Mutational analysis of a minibinder against ZnuA

The target is ZnuA from Gammaproteobacteria, the zinc-binding protein of a high-affinity zinc uptake system; the sequence used may represent a single domain. The site consists of a loop and two helical stretches.

Target sequence: MAEQSDKIKAQLAPFKEKGFFVFHDAYGYFNDAYGLKQMGYFTINPLVAPGAKTLAHIKEEIAEHRVNCLFAEPQFTPKVIESLAKGTAVNVGRLDPIGDGVELGANSYANFLQATADSYAQCLSK

Starting minibinder, 87 residues: SRELRKLKEIIKKMLEEIVKKLKKQGKDVDKLELIAENFNVHDEEDVRYVADVVREAMPEDDEELKEMLDELMEKLKEYLEMMKQNQ

Modelled complex:
């Protein structure tokens, strides 16, 4: 745990200044622990589309070059994220808030943390 | 919910008409297109943002666009009231 946490901190250290939005606000525990710059989220409830104020705000942040990544959920990219990324330098990544792709077992939490770190690094390194 | 979906489609069409007219005038419609393509409003603050985006793009002396904005605002208000009733 402590050794893994140090490895994740080292892995993510280059990306601490890179801003991003997540689709659903489920990553506070991770972002607080590893100092990542979550600027906001698209929706509180992933079954509910974001409103006009939220979309306008995210578009403005992208136009000001403050956003490196928009994170979709694992199975598909919402059309709103595709609309926002079109014609911009922003990258689209993927995060899994519940760890569906992580095997259950004695190491499930450690594996989930590493998978989350890898997902962040994969988009933020672009 | 059927009535909400119909009203939402009416609002989307009104937004598309406004975008079309503004594009024809050479105005910057990037924000408004995003909003029209992904239209949703949850509260009066969202409605105010839609109105503000239209006003930012529209010329001061276009009476037709002013009327279109007024009609849009009426439909947006109707949409929010219907949402409150269906909760």
């Amino acid at each position: 745990m402590a050794e893994q946490s140090d490895k994740i901190k080292a892995q993510l250290a280059p990306f601490k200044e890179k801003g991003f939005f997540v689709f659903h606000d489920a990553y506070g525990y991770f972002n607080d622990a590893y100092g990542l710059k979550q600027m906001g989220y698209f929706t509180i409830n992933p079954l509910v589309a974001p409103g006009a104020k939220t979309l306008a705000h995210i578009k403005e942040e992208i136009a000001e070059h403050r956003v490196n990544c928009l994170f979709a959920e694992p199975q598909f990219t919402p059309k709103v994220i595709e609309s926002l990324a079109k014609g911009t330098a922003v990258n689209v990544g993927r995060l899994d808030p519940i760890g569906d792709g992580v095997e259950l077992g004695a190491n499930s939490y450690a594996n989930f943390l590493q998978a989350t770190a890898d997902s962040y690094a994969q988009c933020l390194s672009k | 919910s059927r009535e909400l979906r119909k009203l939402k489609e009416i609002i989307k069409k009104m937004l598309e008409e406004i975008v079309k007219k503004l594009k024809k005038q050479g105005k910057d419609v990037d924000k408004l297109e995003l909003i029209a393509e992904n239209f949703n409003v949850h509260d009066e603050e969202d409605v105010r943002y839609v109105a503000d985006v239209v006003r930012e793009a529209m010329p001061e002396d276009d009476e037709e666009l002013k009327e279109m904005l007024d009609e849009l605002m009426e439909k947006l208000k109707e949409y929010l009231e219907m949402m409150k009733q269906n909760q």

All structures are modelled, and each mutation's effect on binding is computed rather than measured.

On the target, the loop V48–G51 leads into a helix bearing A52, K53, L55, A56, K59 and E60, while another helix supplies K79, V80, S83 and L84. The binder meets this surface with helix 2 (K31, L34, I35), a connecting loop (N38, N40, H42) and helix 3 (E45, D46, Y49). Each candidate is made from, and compared with, the best design so far, called the baseline. All mutations are in the binder.

(1) L34→Y replaces a helix 2 leucine that rests against target L55, K59, S83 and L84. The mutation is predicted to be very harmful. The candidate cannot be placed reliably on the target, possibly because a long, rigid aromatic side chain fits poorly between the two target helices.

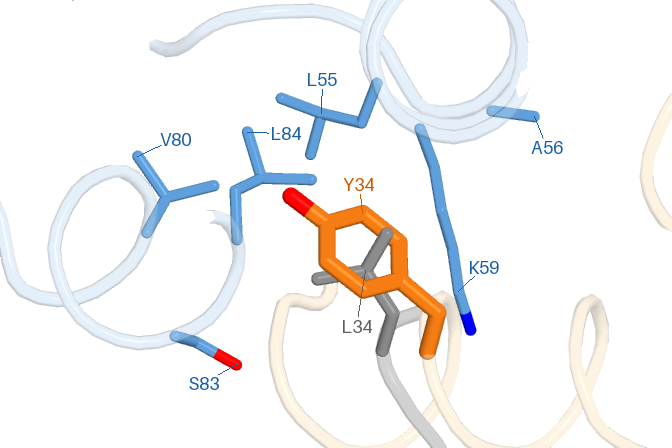
L34→Y beside target L55, K59, S83 and L84, with the old side chain gray, the new one orange and target residues blue. Throughout, dashed lines are the polar contacts of just the one model drawn; only those that persist from model to model count as bonds in the text.

(2) L34→F + E37→M alters the same leucine and a helix 2 glutamate that grazes target S83. This pair is also predicted to be very harmful, and no dependable binding mode emerges. Phenylalanine lacks tyrosine's hydroxyl, which hints that the ring itself is the difficulty, although E37→M may contribute.

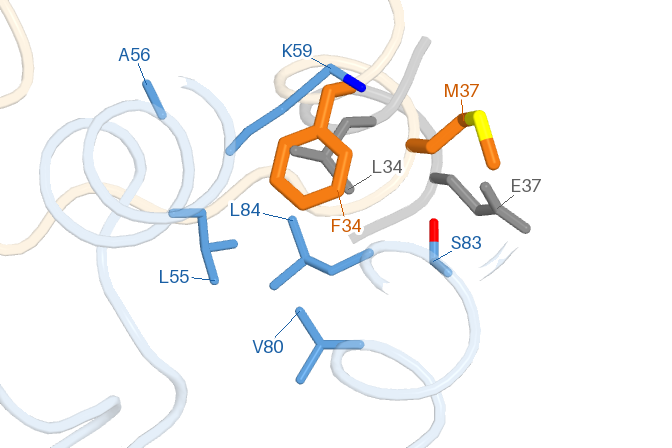
L34→F + E37→M with target L55, K59, V80, S83 and L84.

(3) V50→I enlarges a helix 3 valine in marginal contact with target A52. The prediction is that this is harmful, and the starting design remains the baseline. I50 sits more fully against A52 and binder E37 gains a hydrogen bond to target S83, but binder H42 loses its bond to the target G51 backbone. The added bulk may shift the binder on the target loop, though these contacts do not establish a cause.

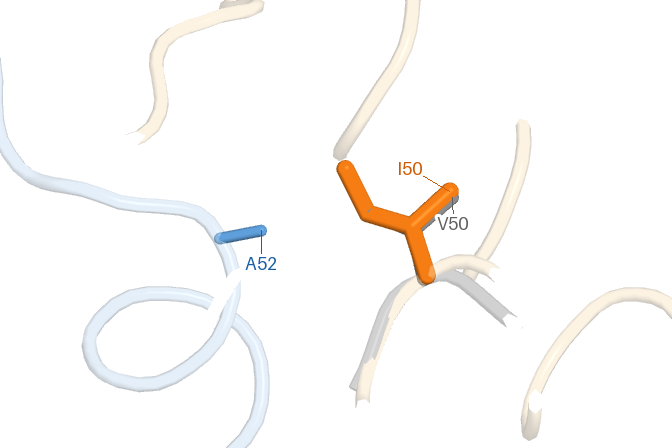
V50→I next to target A52.

(4) H42→M + V50→W changes the loop histidine that hydrogen-bonds to the backbone of target A49 and G51, along with the valine near target A52. Together they are predicted to be strongly harmful. No reliable complex is obtained. Methionine cannot donate histidine's hydrogen bonds and tryptophan may crowd A52, so either could be responsible.

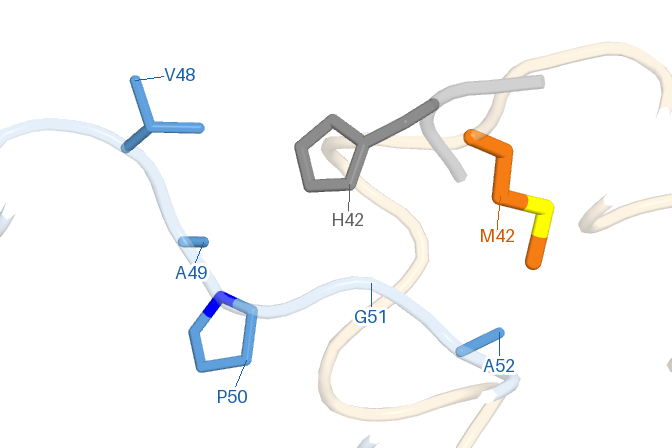
H42→M beside target residues V48 to A52.

(5) N40→Q + V53→L lengthens two side chains. Binder N40 touches target A49, hydrogen-bonds to its backbone and shares a main-chain hydrogen bond with target A52; binder V53, in helix 3, has no persistent target contact. The pair is predicted to be helpful and becomes the baseline. Q40 keeps the A49 contact and the A52 bond but not the bond to A49, and L53 stays off the interface. Binder E37 gains a bond to target S83, while binder H42 loses its bond to target G51. That exchange also occurs in candidate 3, so the contacts do not explain the gain, and neither mutation can be credited alone.

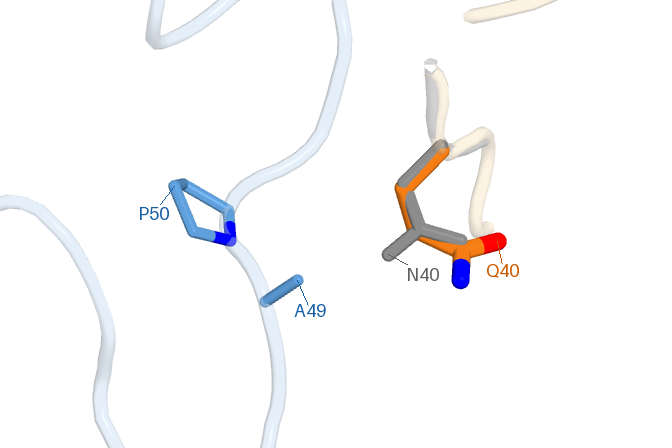
N40→Q with target A49 and P50.

(6) V41→I + H42→R changes neighbouring loop residues: the valine brushes target A52, and the histidine bonds to the target A49 backbone. The predicted effect is very harmful, with no trustworthy placement of the binder. Arginine can donate hydrogen bonds but may be too long here; the isoleucine's share is unknown.

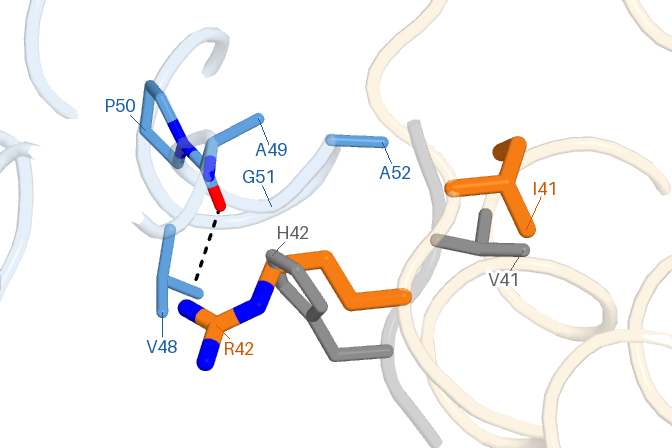
V41→I + H42→R alongside target residues V48 to A52.

(7) N38→D puts a negative charge on a loop residue that lies against target V80 and hydrogen-bonds to target S83. Although the shape hardly changes, the mutation is predicted to be very harmful. The binder's position becomes uncertain. A likely reason is the cost of stripping water from a carboxylate beside nonpolar V80.

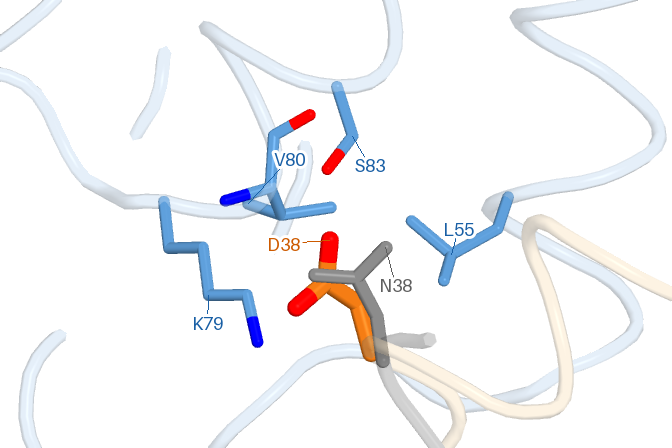
N38→D laid onto the baseline's pose, with target L55, K79, V80 and S83.

(8) N38→H gives the same position, next to target V80 and S83, an imidazole ring. It is predicted to be helpful and is carried forward. H38 retains the S83 hydrogen bond and lies against target K79, V80 and S83, while binder L34 gives up its S83 contact. The ring probably covers more of this helix while remaining polar and mostly uncharged.

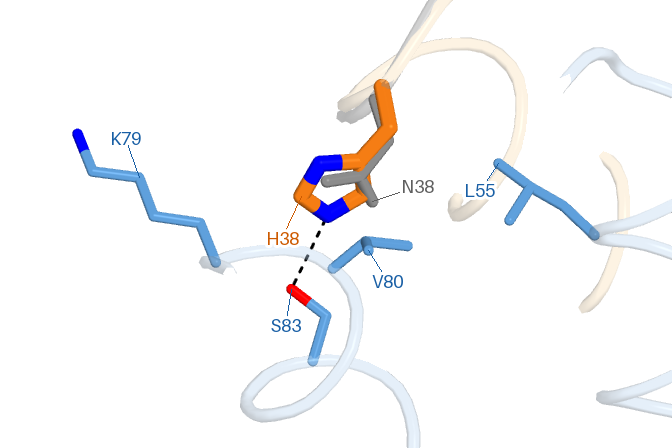
N38→H with target L55, K79, V80 and S83.

(9) Q40→W + H42→V replaces the glutamine that touches target A49 and the histidine bonded to that residue's backbone. The combination is predicted to be highly harmful. W40 keeps the main-chain bond to target A52 and spreads over target A49, P50 and V80, while V42 touches A49 and G51 without a hydrogen bond. Added nonpolar contact may be poor compensation for leaving target backbone without a polar partner.

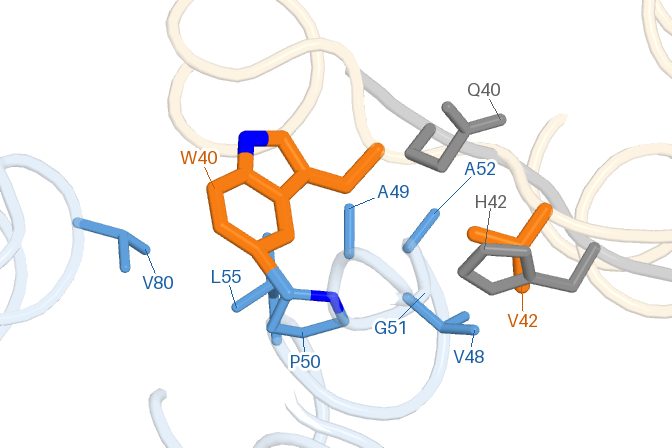
Q40→W + H42→V with target V48 to A52, L55 and V80.

(10) E37→H exchanges the glutamate that now hydrogen-bonds to target S83. The change is predicted to be harmless but brings no gain, so the baseline stands. H37 makes only glancing contact with S83, suggesting that the glutamate's bond contributes little.

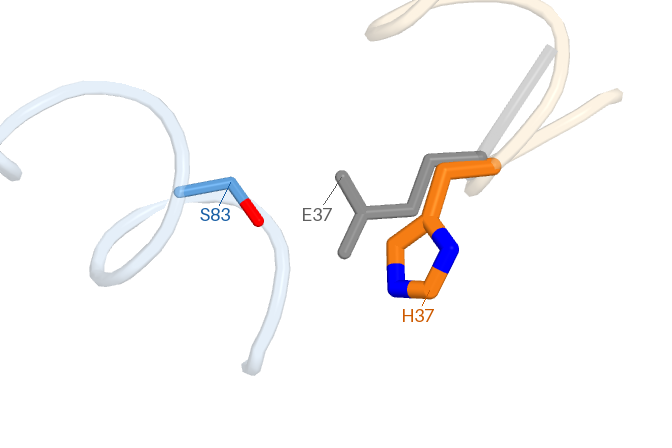
E37→H beside target S83.

(11) E56→K reverses the charge of a helix 3 residue with no lasting target contact. Predicted binding is essentially unchanged, and this harmless mutation is not kept. Binder K56 also stays clear of the target, which probably explains the tolerance, although binder K31 picks up a contact with target A56.

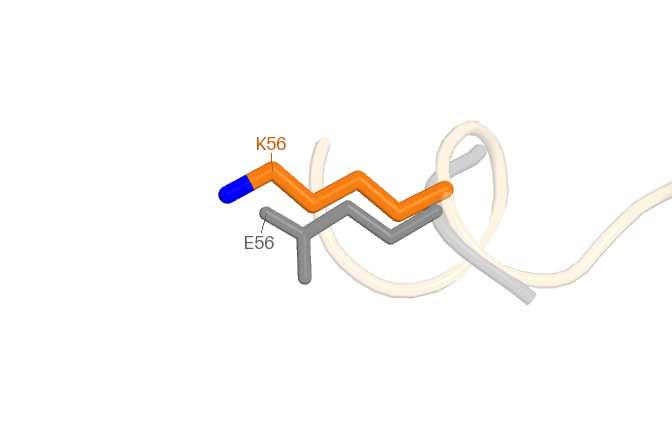
E56→K, with no target residue close enough to be drawn.

(12) D30→Y + E37→S alters two helix 2 residues, an aspartate that just reaches target K59 and the glutamate bonded to target S83. A large harmful effect is predicted. Y30 leans on K59, and S37 has no stable target contact. Since the S83 bond appears dispensable in candidate 10, the loss may come from the tyrosine or from removing two negative charges near a lysine-rich site.

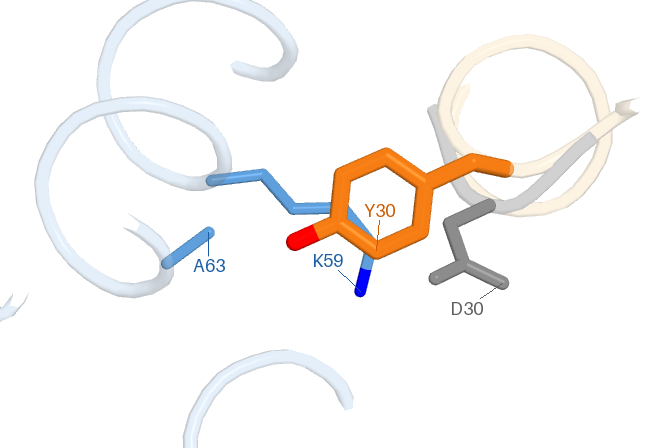
D30→Y with target K59 and A63.

(13) H38→D + E45→Q replaces the histidine against target K79, V80 and S83 and neutralizes a helix 3 glutamate that forms a salt bridge with target K53. The pair is predicted to be very harmful. As in candidate 7, no well-defined complex results, so aspartate at 38 may be cause enough, though glutamine also cannot form the salt bridge.

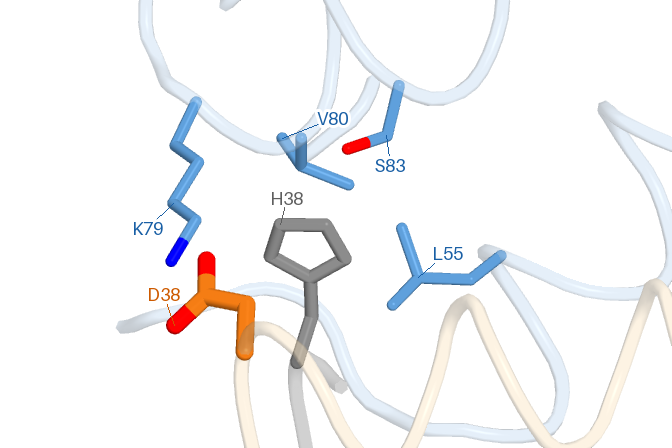
H38→D with target L55, K79, V80 and S83.

(14) Y49→M replaces a helix 3 tyrosine that, in the baseline, lies against target K53 and A56. Predicted to be helpful, it joins the baseline. M49 keeps both partners, and binder D46 gains contact with target A52. The slimmer, flexible side chain may let helix 3 settle closer to the start of the target helix.

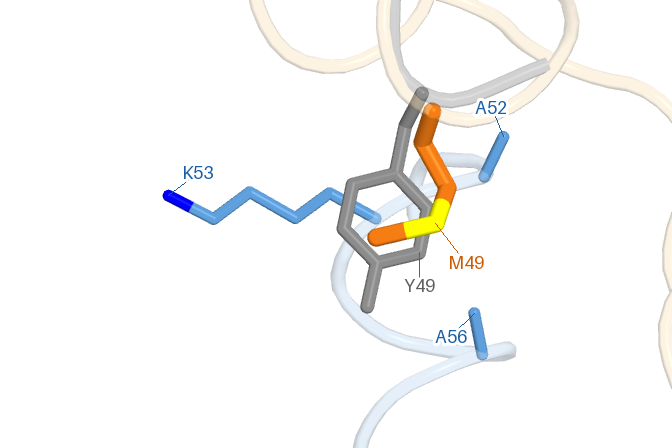
Y49→M with target A52, K53 and A56.

(15) L34→F + H38→Q changes the leucine against target L55, K59 and L84 and the histidine against target K79, V80 and S83. This is predicted to be severely harmful. F34 additionally reaches V80 and S83, whereas Q38 touches only L55 and lacks the S83 hydrogen bond. Elsewhere, binder D30 gains a salt bridge to target K59, but binder K31 and Q40 lose their packing against target E60 and A49, respectively. The phenyl ring may displace residue 38 and shift the interface.

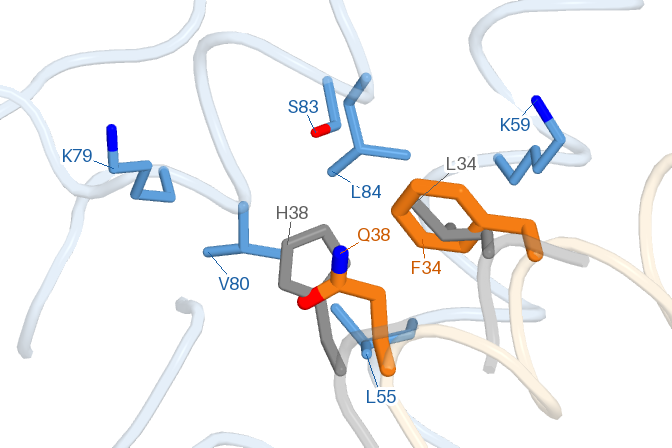
L34→F + H38→Q with target L55, K59, K79, V80, S83 and L84.

(16) E17→N + H42→N alters a helix 1 residue outside the interface and the histidine bonded to the target A49 backbone. The candidate is predicted to bind about as well as the baseline, making the pair harmless; it is not adopted. N17 has no steady partner on the target, and N42 preserves the A49 bond. That bond may therefore matter more than the histidine ring.

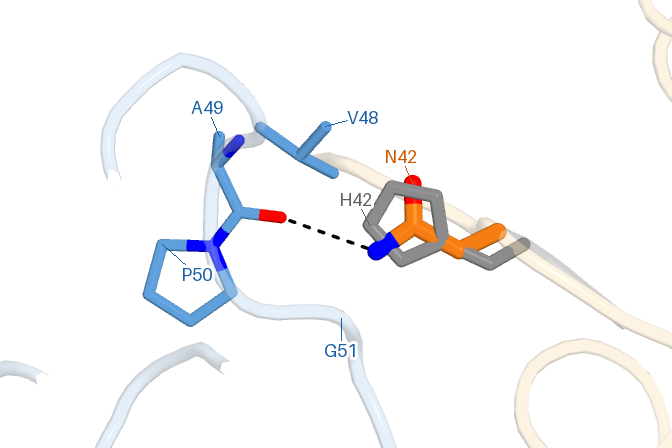
H42→N beside target V48, A49, P50 and G51.

(17) Q40→M substitutes a nonpolar chain of similar length for the glutamine that touches target A49 and bonds through its main chain to target A52. The substitution is predicted to be very harmful. M40 keeps the main-chain bond but leaves A49 for target P50, G51, A52, L55 and V80. Binder K31 loses a salt bridge that it makes with target E60 in the baseline, and binder L34 loses contact with target K59. By turning toward the hydrophobic surface, methionine may pull helix 2 out of position.

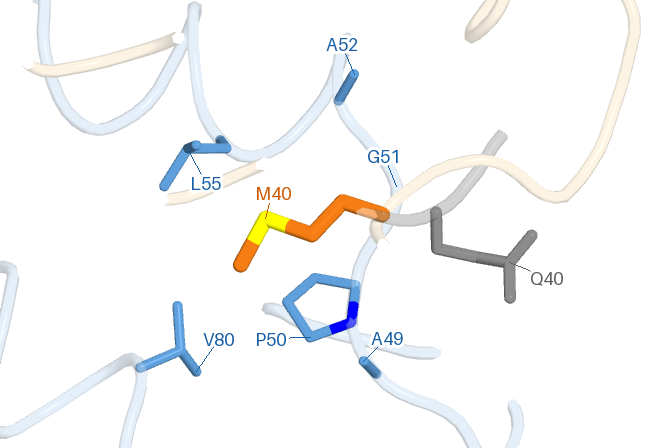
Q40→M with target A49 to A52, L55 and V80.

(18) K31→I + H42→F replaces the lysine that touches target K59 and pairs with target E60, plus the histidine bonded to target A49. The computed outcome is strongly harmful. I31 contacts target L55, A56 and K59, and F42 covers target A49, P50 and G51, but the salt bridge and the hydrogen bond are gone. Binder L34 and H38 also lose packing against target K59 and S83, respectively. Nonpolar contact again seems a poor substitute for polar pairing, although the two mutations are not separated.

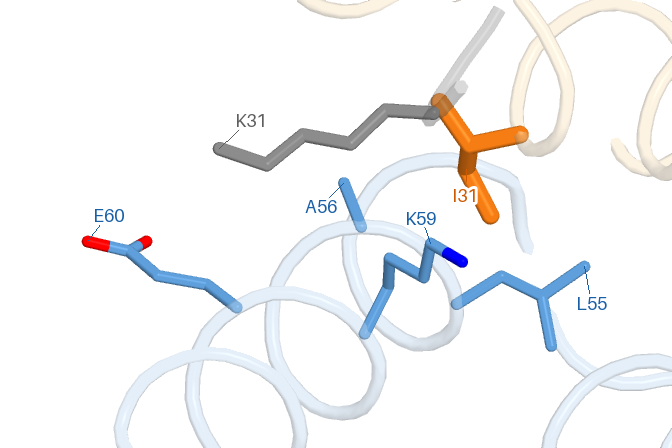
K31→I with target L55, A56, K59 and E60.

(19) K31→T + E45→D shortens the residues that form salt bridges with target E60 and K53, respectively. The pair is predicted to be harmless, with no advantage, and is not retained. T31 touches target A56 and K59 without bridging to E60, while D45 keeps the K53 bridge. The E60 bridge thus appears dispensable, which points tentatively to position 42 in candidate 18.

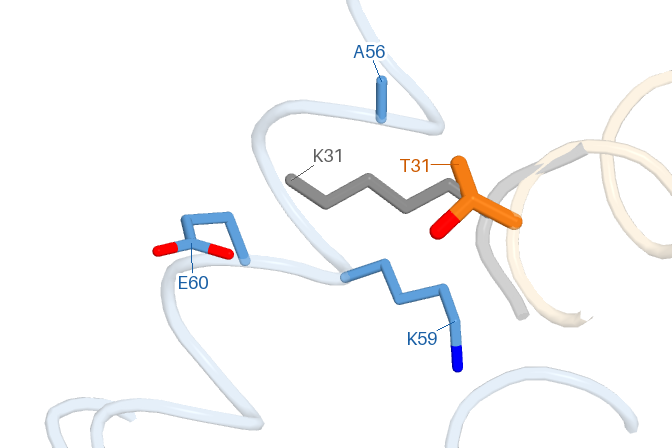
K31→T with target A56, K59 and E60.

The best design overall is candidate 14, which carries N38→H + N40→Q + Y49→M + V53→L. It is predicted to bind far better than the starting design, and its interface is modelled with confidence.

Final sequence: SRELRKLKEIIKKMLEEIVKKLKKQGKDVDKLELIAEHFQVHDEEDVRMVADLVREAMPEDDEELKEMLDELMEKLKEYLEMMKQNQ

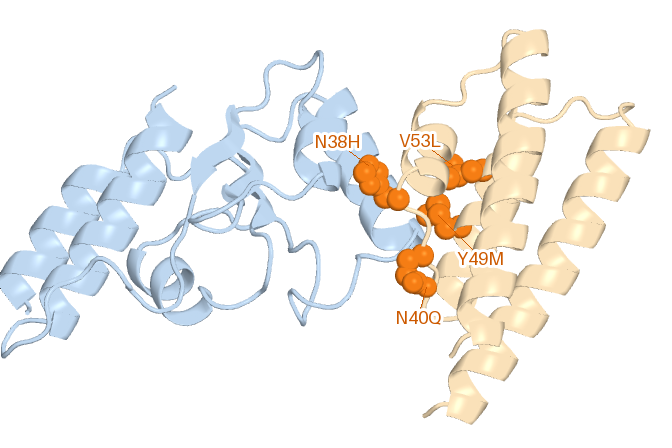
The whole final complex, with the target pale blue, the binder pale orange and side chains that differ from the start as orange spheres.

Against this target, the predictions favor a modest hydrophobic core with polar residues around it. Binder L34 fits against target L55, K59 and L84, with binder I35 against target A52. Position 38 does best with histidine, which covers target K79 and V80 and hydrogen-bonds to S83. Facing the target loop, the favored residues are glutamine at 40, whose main chain bonds to target A52, and a compact hydrogen-bond donor at 42, histidine or asparagine, for the target A49 backbone. In helix 3, an acidic residue at 45 pairs with target K53, and methionine is preferred to tyrosine at 49. Binder D46, which is never varied, bonds to the backbone of target A52 and K53.

The predictions disfavor aromatic rings at 34, aspartate at 38, hydrophobic residues at 40 or 42, arginine at 42 and added bulk at 50, although the evidence at 42 comes entirely from paired mutations. Positions 17, 31, 37 and 56 tolerate some change. Extra contact alone is a poor guide, since several candidates that touch more of the target are predicted to bind much worse.